# Designing a minibinder against geranylgeranyl pyrophosphate synthase

The target is geranylgeranyl pyrophosphate synthase from Halobacteria.

Target sequence: MSATPLEQRRRRIDDRLEAVLTTVDPPALRDRLQRIVLAGGKRVRPLLTVCVADALDGDTETAVRYAAGIKLVHAASLVVDDIVDTAATRRGAPAAWVSFGPDGAVVASDGLIGEAFTLFAPTD

Starting binder sequence: NDRKERFMELFMRLDDFDDEELEELAKELAEMARENPEEFIEIILEIIEEMEEEDGGDFYYLFDILSAFIIVILIIAKLQRDDRRRRR

This is the structural model for those sequences.
Amino acid sequence: MSATPLEQRRRRIDDRLEAVLTTVDPPALRDRLQRIVLAGGKRVRPLLTVCVADALDGDTETAVRYAAGIKLVHAASLVVDDIVDTAATRRGAPAAWVSFGPDGAVVASDGLIGEAFTLFAPTD
Amino acid sequence: NDRKERFMELFMRLDDFDDEELEELAKELAEMARENPEEFIEIILEIIEEMEEEDGGDFYYLFDILSAFIIVILIIAKLQRDDRRRRR
């Protein structure tokens, strides 16, 4: 039984996230961003984006790129929210500010936003 | 109207959606965007305003996520327009 179309979309989003995060420097920041972003989750909002684009007969590869950007923005927002609310856990794991300290978490959130903008930037 | 309230209920439970619910929502959003892109944008913005008022406290988190969602939806609609032009 082959993978469903939605499973294929999920994999493409995850592959794109892995690709963009692997390029992050320095390695310490890369490791933190990878932990925040690749720790799991259903990818609901990224998947919805790709599904809508496919339903409109749009360019799937471009939609996957934007979907990965959405995941990064969402992750960054959750990091900031946990700092502001002083939440010690997220989805059963320590919040980023607990794991990396508040300064480290802010830097990670900025890094996630920065990488998201590279994905949103228009390409020819 | 009934469409806006339906989408608002769906968006509030979005994190709990299974694959079938996601595909159904995507088709409904695509149909609305094809029919009238301007109306689509207005409905999404109204849903965001109501969610912000009803949540009452987590303004930055909700605003950032929904703003990014709207921006990407708008970009996707633009990409579809550009793709159709390339085919011609």

Every structure and binding outcome described here is a computational prediction, not a measurement.

## The surface from target Val44 to Leu56

What happens when the starting binder takes two replacements, leucine 22 to alanine in helix 2 and leucine 62 to tryptophan in helix 4?

Predicted affinity falls, and the starting sequence remains the working design. Binder Leu22 lies against target Leu47 and Leu48, while Leu62 has no consistent partner. The altered binder cannot be placed reliably on the target, so its contacts cannot explain the result.

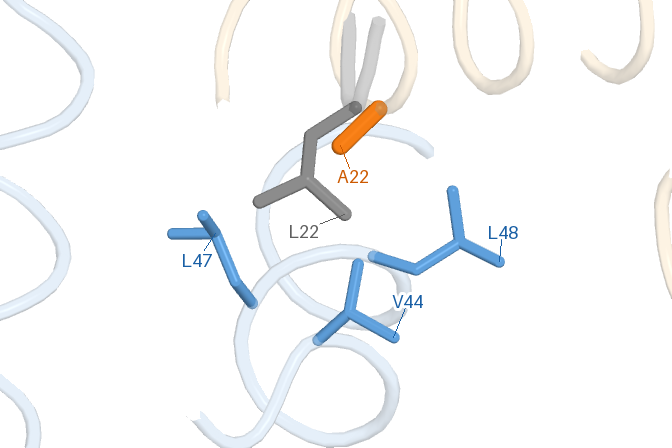
Leucine 22 to alanine, with the old side chain in gray, the new one in orange, and target Val44, Leu47 and Leu48 in blue. Throughout, dashed lines are the polar contacts of just the one model drawn; the text goes by what most predictions agree on, which may be fewer bonds.

How does the binder fare with arginine 34 to lysine in helix 2 and serine 67 to asparagine in helix 4?

It comes out ahead in the prediction and becomes the working design. Lys34 preserves arginine's hydrogen bond to the target Ala55 backbone and its contact with Leu56. Where serine has no regular partner, the longer Asn67 reaches target Arg45 and hydrogen-bonds to Thr49. That amide is a plausible source of the gain, although the binder also shifts, bringing its Phe63 against target Arg45, Ile70 and His74.

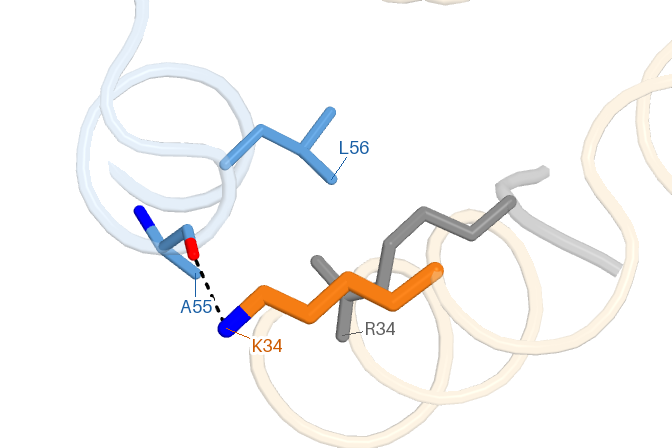
Arginine 34 to lysine, beside target Ala55 and Leu56.

What follows from changing leucine 14 to isoleucine in helix 1 and arginine 84 to histidine in helix 4?

Predicted affinity decreases, so neither replacement is kept. Leu14 touches target Val44, Arg45 and Leu48, whereas isoleucine, which branches closer to the backbone, reaches only Val44. The binder shifts, and its Lys34 loses the hydrogen bond to target Ala55. Neither residue at position 84 engages the target consistently, making position 14 the likelier cause.

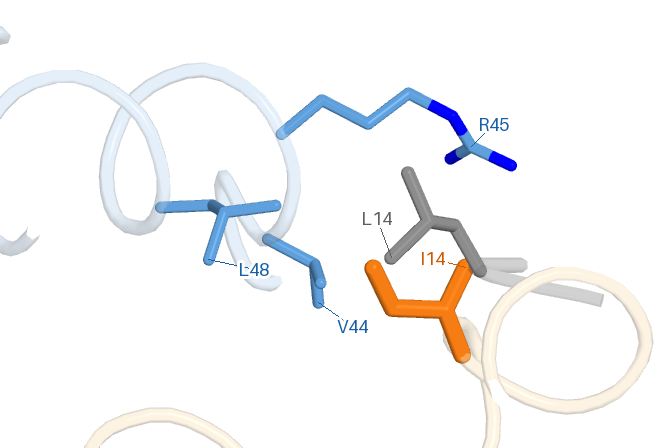
Leucine 14 to isoleucine, with target Val44, Arg45 and Leu48.

## Helix 4 and the surface from target Tyr66 to Val80

What is the effect of leucine 66 to isoleucine together with leucine 74 to methionine, both in helix 4?

This design is a poorer predicted binder and is set aside. Ile66 only grazes target Val73, against which leucine sits closely. Leu74 fits among target Thr49, Ala53, Ala63 and Tyr66, but methionine retains just Tyr66. Both replacements remain hydrophobic, which suggests that side-chain shape matters here.

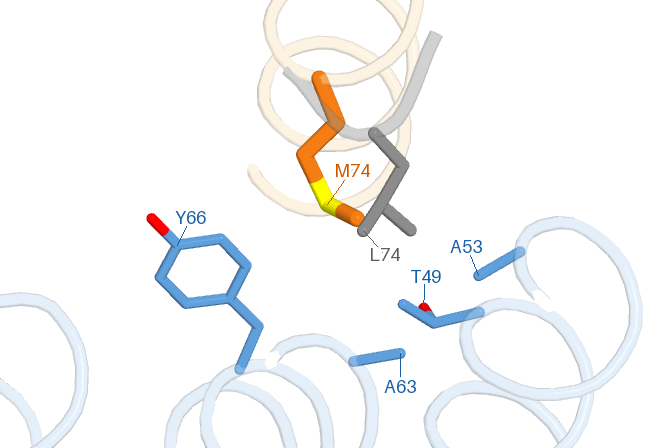
Leucine 74 to methionine, with target Thr49, Ala53, Ala63 and Tyr66.

Suppose helix 2 takes lysine 34 to phenylalanine and helix 4 takes phenylalanine 59 to leucine. Which way does the prediction go?

Predicted affinity falls, leaving the working design unchanged. Phenylalanine's side chain cannot donate a hydrogen bond, and position 34 loses both the target Ala55 backbone and Leu56. The smaller Leu59 keeps target Val80 but gives up Ser77. Either loss could account for the result.

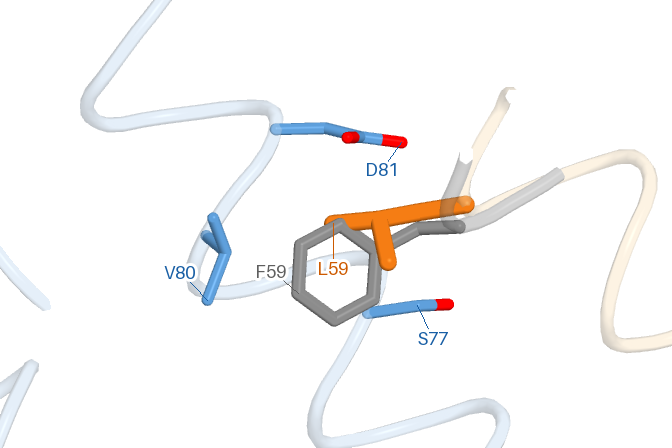
Phenylalanine 59 to leucine, near target Ser77, Val80 and Asp81.

What about isoleucine 70 to alanine and arginine 85 to methionine, both in helix 4?

Predicted affinity is about the same, and the working design stays. The binder's Ile70 contacts target Tyr66, Ile70 and Phe120, while alanine merely brushes target Thr49 and Ile70. Position 85 has no lasting contact in either form. The lost packing appears to cost little, so bulk at binder position 70 may be dispensable.

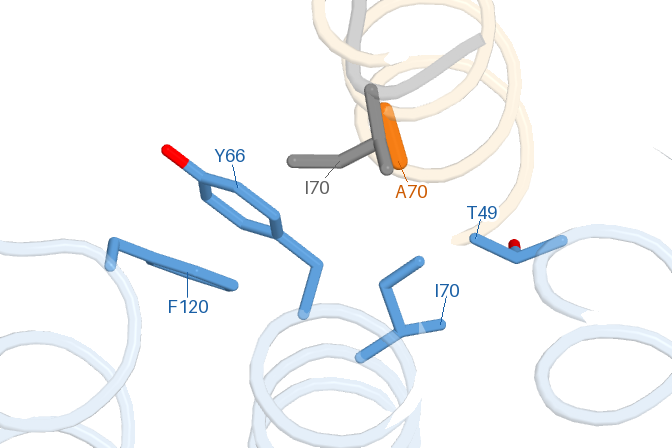
Binder isoleucine 70 to alanine, with target Thr49, Tyr66, Ile70 and Phe120.

In the same helix, how do phenylalanine 63 to alanine and isoleucine 70 to valine fare together?

Predicted affinity rises, and both are carried forward. Binder Ala63 keeps target His74 but gives up the ring's contacts with Arg45, Ile70 and Val73. Val70 retains target Tyr66 and Ile70 without reaching Phe120. Meanwhile, binder Asp15 gains a backbone hydrogen bond to target Lys42, and binder Leu62 and Leu74 meet target Val73 and Val52, respectively. Smaller side chains may let the rest of the interface settle more closely.

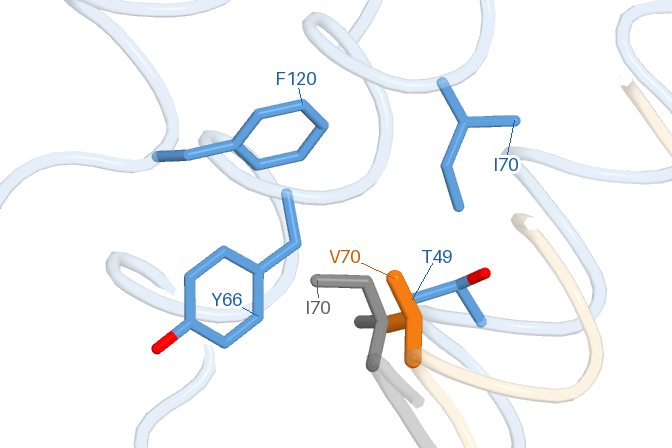
Binder isoleucine 70 to valine, with target Thr49, Tyr66, Ile70 and Phe120.

What results from alanine 26 to isoleucine in helix 2, paired with valine 70 to phenylalanine in helix 4?

The pair comes out behind in the prediction and is dropped. Phe70 adds contact with target Phe120, but Ile26 keeps only Cys51 of alanine's target partners, losing Val52. Nearby, binder Leu29 also loses Val52, and Ala30 parts from target Ala55 and Leu56. The added bulk may prop helix 2 away from the surface.

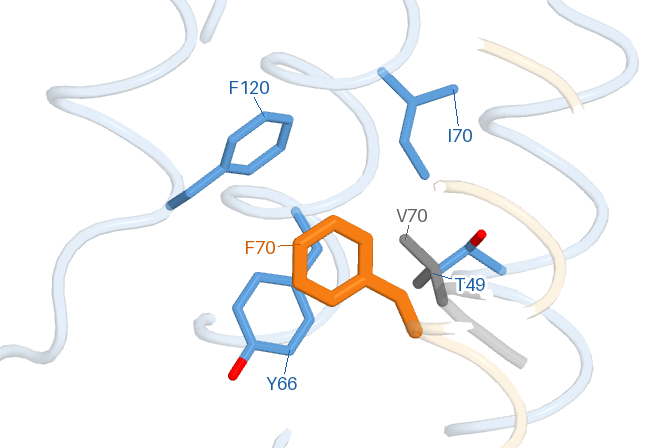
Valine 70 to phenylalanine, with target Thr49, Tyr66, Ile70 and Phe120.

## Around target Arg45 and the neighboring helices

How does the prediction respond to phenylalanine 11 to glycine and aspartate 15 to proline in helix 1?

Predicted affinity falls sharply, and the working design is retained. Glycine removes a light contact with target Leu48. Proline keeps the backbone hydrogen bond to target Lys42 but cannot replace aspartate's salt bridge to Arg45. Both new residues also tend to destabilize helices, which may compound the loss of the charge pair.

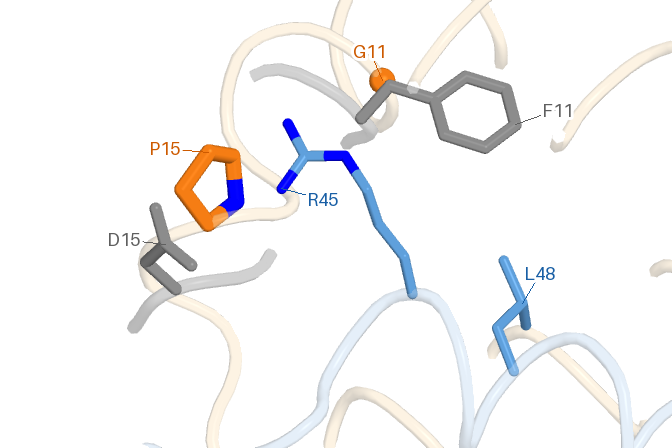
Aspartate 15 to proline and phenylalanine 11 to glycine, with target Arg45 and Leu48.

What happens with leucine 66 to phenylalanine and asparagine 67 to aspartate, neighbors in helix 4?

The result is a poorer predicted binder, so both are discarded. Leu66 nestles against target Ile70, Val73 and Phe120, but phenylalanine finds no stable contact as the binder shifts. Asp67 loses asparagine's contact with target Arg45 and its hydrogen bond to Thr49, only skimming Ile70. The ring may fit poorly, and a carboxylate may be harder to bury than a neutral amide.

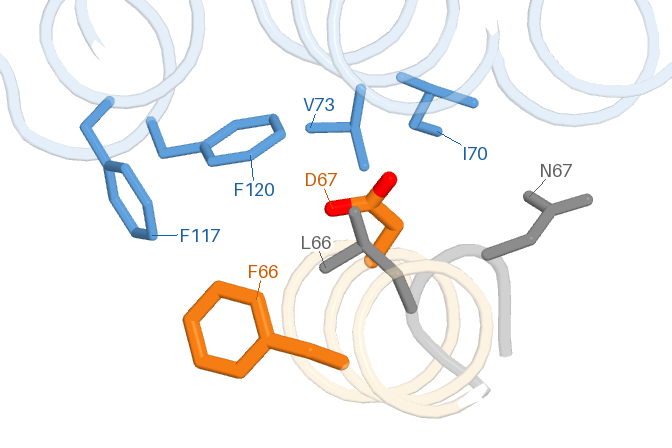
Asparagine 67 to aspartate and leucine 66 to phenylalanine, with the old binder overlaid on the new pose beside target Ile70, Val73, Phe117 and Phe120.

Where does a design with leucine 29 to methionine in helix 2 and leucine 62 to tryptophan in helix 4 stand?

It comes out ahead in the prediction and becomes the working design. Met29 touches target Leu48 and Val52 just as leucine does, while Trp62 loses leucine's contact with target Val73. These contacts do not explain the gain. Still, Trp62, also present in the first design tried, is evidently acceptable in this setting.

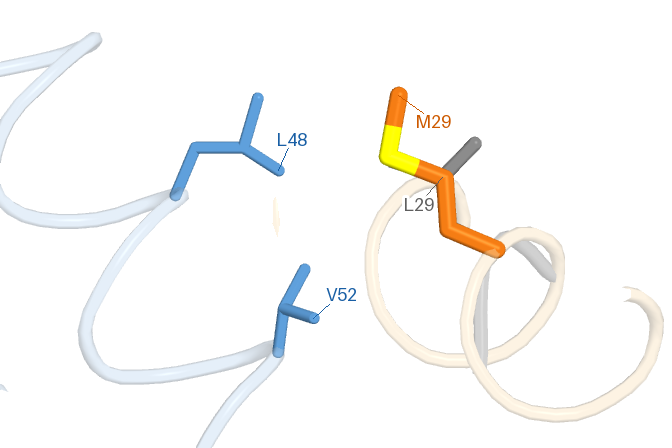
Leucine 29 to methionine, beside target Leu48 and Val52.

What do phenylalanine 59 to glutamate and aspartate 64 to serine do in helix 4?

Predicted affinity decreases, and neither is adopted. Phe59 rests on target Val80, whereas glutamate sits loosely by Ser77 and Asp81, where like charges may repel. Ser64 turns a salt bridge with target Arg45 into a hydrogen bond. Binder Leu74 also loses target Thr49, Val52 and Ala53, and new contacts from binder Asn67 and Ile71 apparently fail to compensate.

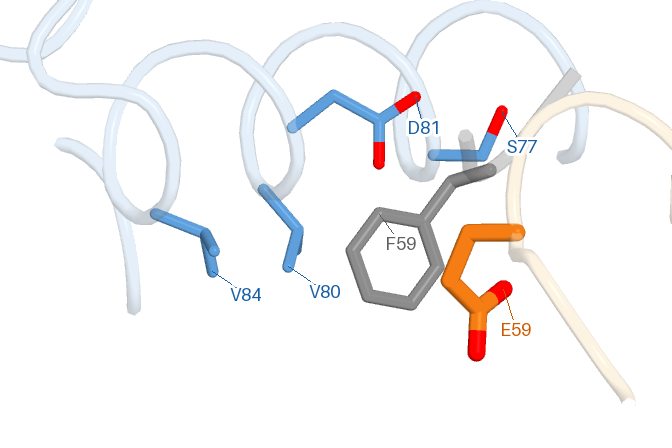
Phenylalanine 59 to glutamate, with target Ser77, Val80, Asp81 and Val84.

What if that helix instead takes phenylalanine 59 to tyrosine and alanine 63 to leucine?

This design comes out behind in the prediction and is not kept. Tyrosine adds only a hydroxyl, yet the contact with target Val80 disappears. Leu63 reaches target Arg45 as well as His74, while binder Leu74 trades target Thr49, Val52 and Ala53 for Thr62 and Ala63. Polarity at position 59 or bulk at binder position 63 may disturb how the helix sits.

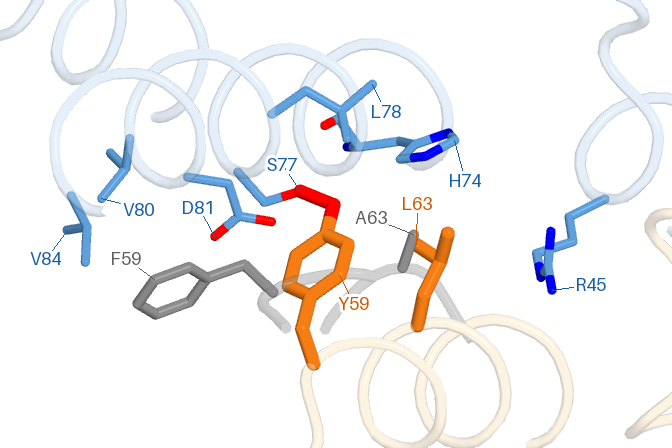
Alanine 63 to leucine and phenylalanine 59 to tyrosine, with target Arg45, His74, Ser77, Val80 and Asp81.

## The loop facing target Lys42 and the interface edges

How does aspartate 18 to asparagine, in the loop after helix 1, combine with leucine 22 to alanine in helix 2?

Predicted affinity increases, and both join the working design. Asn18 lightly touches target Lys42 and Val44, where aspartate has no regular contact. Ala22 keeps target Val44 but relinquishes Leu47 and Leu48. Binder Phe17 now meets Val44, and binder Asp19 reaches Leu47 and hydrogen-bonds to the target Arg43 backbone, though it leaves Leu6. Alanine may make room for the loop to approach. Ala22 and Trp62, unfavorable together in the starting binder, now coexist, so their effect seems to depend on the surrounding sequence.

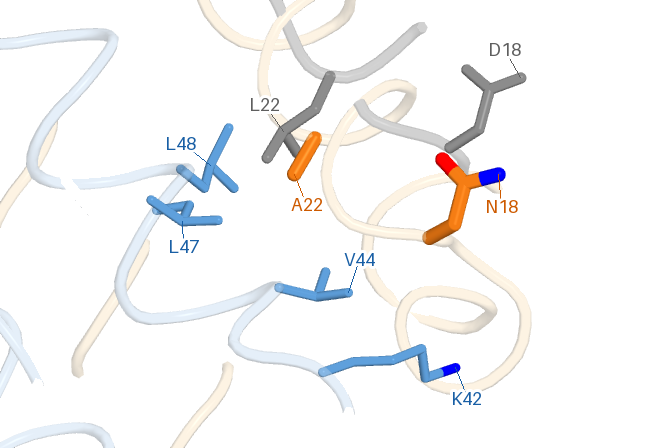
Leucine 22 to alanine and aspartate 18 to asparagine, with target Lys42, Val44, Leu47 and Leu48.

What comes of phenylalanine 17 to methionine in the loop and aspartate 19 to glutamate at the start of helix 2?

Predicted affinity falls, so the working design stands. Met17 preserves the backbone hydrogen bond to target Lys42 and the contact with Val44. Glu19 keeps the salt bridge to target Arg10, the bond to Arg43 and the contact with Leu47, but no longer lies against Lys42. Such similar contacts leave the cause unclear.

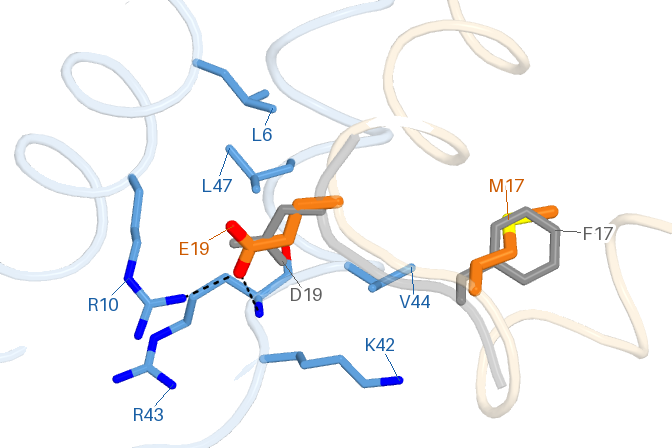
Aspartate 19 to glutamate and phenylalanine 17 to methionine, with target Leu6, Arg10, Lys42, Arg43, Val44 and Leu47.

And if aspartate 19 to glutamate is paired with phenylalanine 69 to leucine in helix 4?

Predicted affinity is essentially unchanged, and the pair is not carried forward. Glu19 again holds target Arg10, Arg43 and Leu47 while losing Lys42, and neither residue at position 69 has a steady partner. Glutamate thus seems tolerated, pointing to the loss of the Phe17 ring as the likelier cost in the previous design.

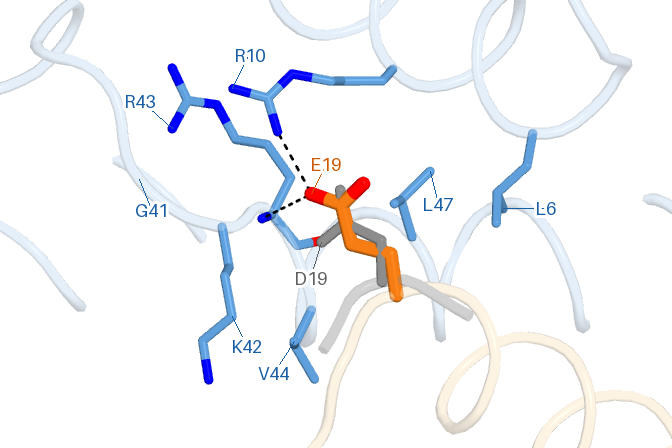
Aspartate 19 to glutamate, with target Leu6, Arg10, Lys42, Arg43, Val44 and Leu47.

What is the outcome of asparagine 18 to serine in the loop and arginine 81 to tyrosine in helix 4?

The design is a poorer predicted binder and is set aside. Ser18 brushes target Lys42 and Val44 much as asparagine does. Tyr81 loses arginine's hydrogen bond to the target Leu56 backbone, and binder Phe59 and Tyr60 lose target Ser77 and Asp81, respectively. A long, flexible hydrogen-bond donor may suit this edge better than a rigid ring.

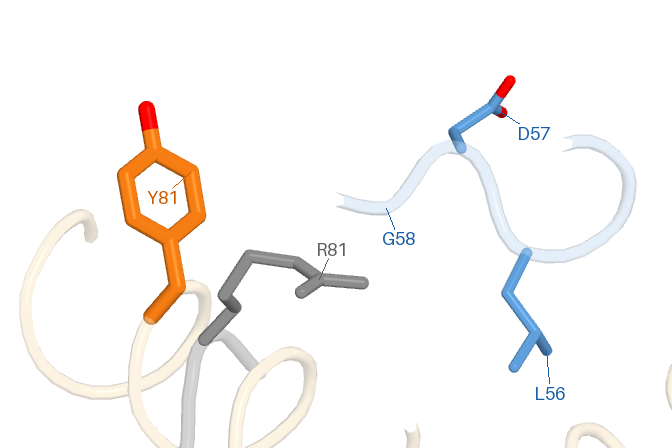
Arginine 81 to tyrosine, near target Leu56, Asp57 and Gly58.

## The whole interface

The best design is the one formed by adding aspartate 18 to asparagine and leucine 22 to alanine. It also carries Met29, Lys34, Trp62, Ala63, Asn67 and Val70. It is a far better predicted binder than the start, with a confidently modelled interface.

Final binder sequence: NDRKERFMELFMRLDDFNDEEAEELAKEMAEMAKENPEEFIEIILEIIEEMEEEDGGDFYYWADILNAFVIVILIIAKLQRDDRRRRR

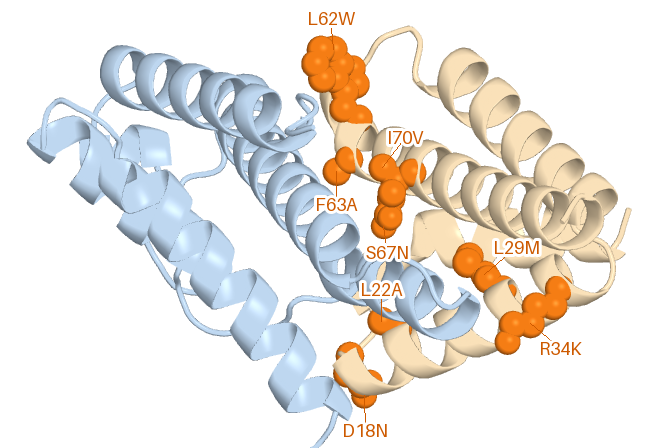
The final complex, with the target in pale blue, the binder in pale orange, and side chains that differ from the start as orange spheres.

The predictions favor closely fitted hydrophobic side chains: binder Leu14 and Phe17 at target Val44, Phe59 at target Val80, Leu66 at target Val73, and Leu74 at target Val52 and Ala53. Among these, they favor small residues, with alanine at binder positions 22, 26 and 63 and valine at 70.

They also favor acidic residues at binder positions 15 and 64 for target Arg45, at 19 for Arg10, and at 23 for Arg9. A neutral amide at binder position 67 suits target Thr49, and long hydrogen-bond donors at 34 and 81 suit the target backbone at Ala55 and Leu56.

The changes to avoid, by these predictions, are glycine and proline in helix 1, rings at binder positions 34, 66 or 81, bulk at 26 or 63, and even conservative replacements for Leu14, Phe59, Leu66 or Leu74. Because the replacements come in pairs, each single-position preference is an inference and may change with the surrounding sequence.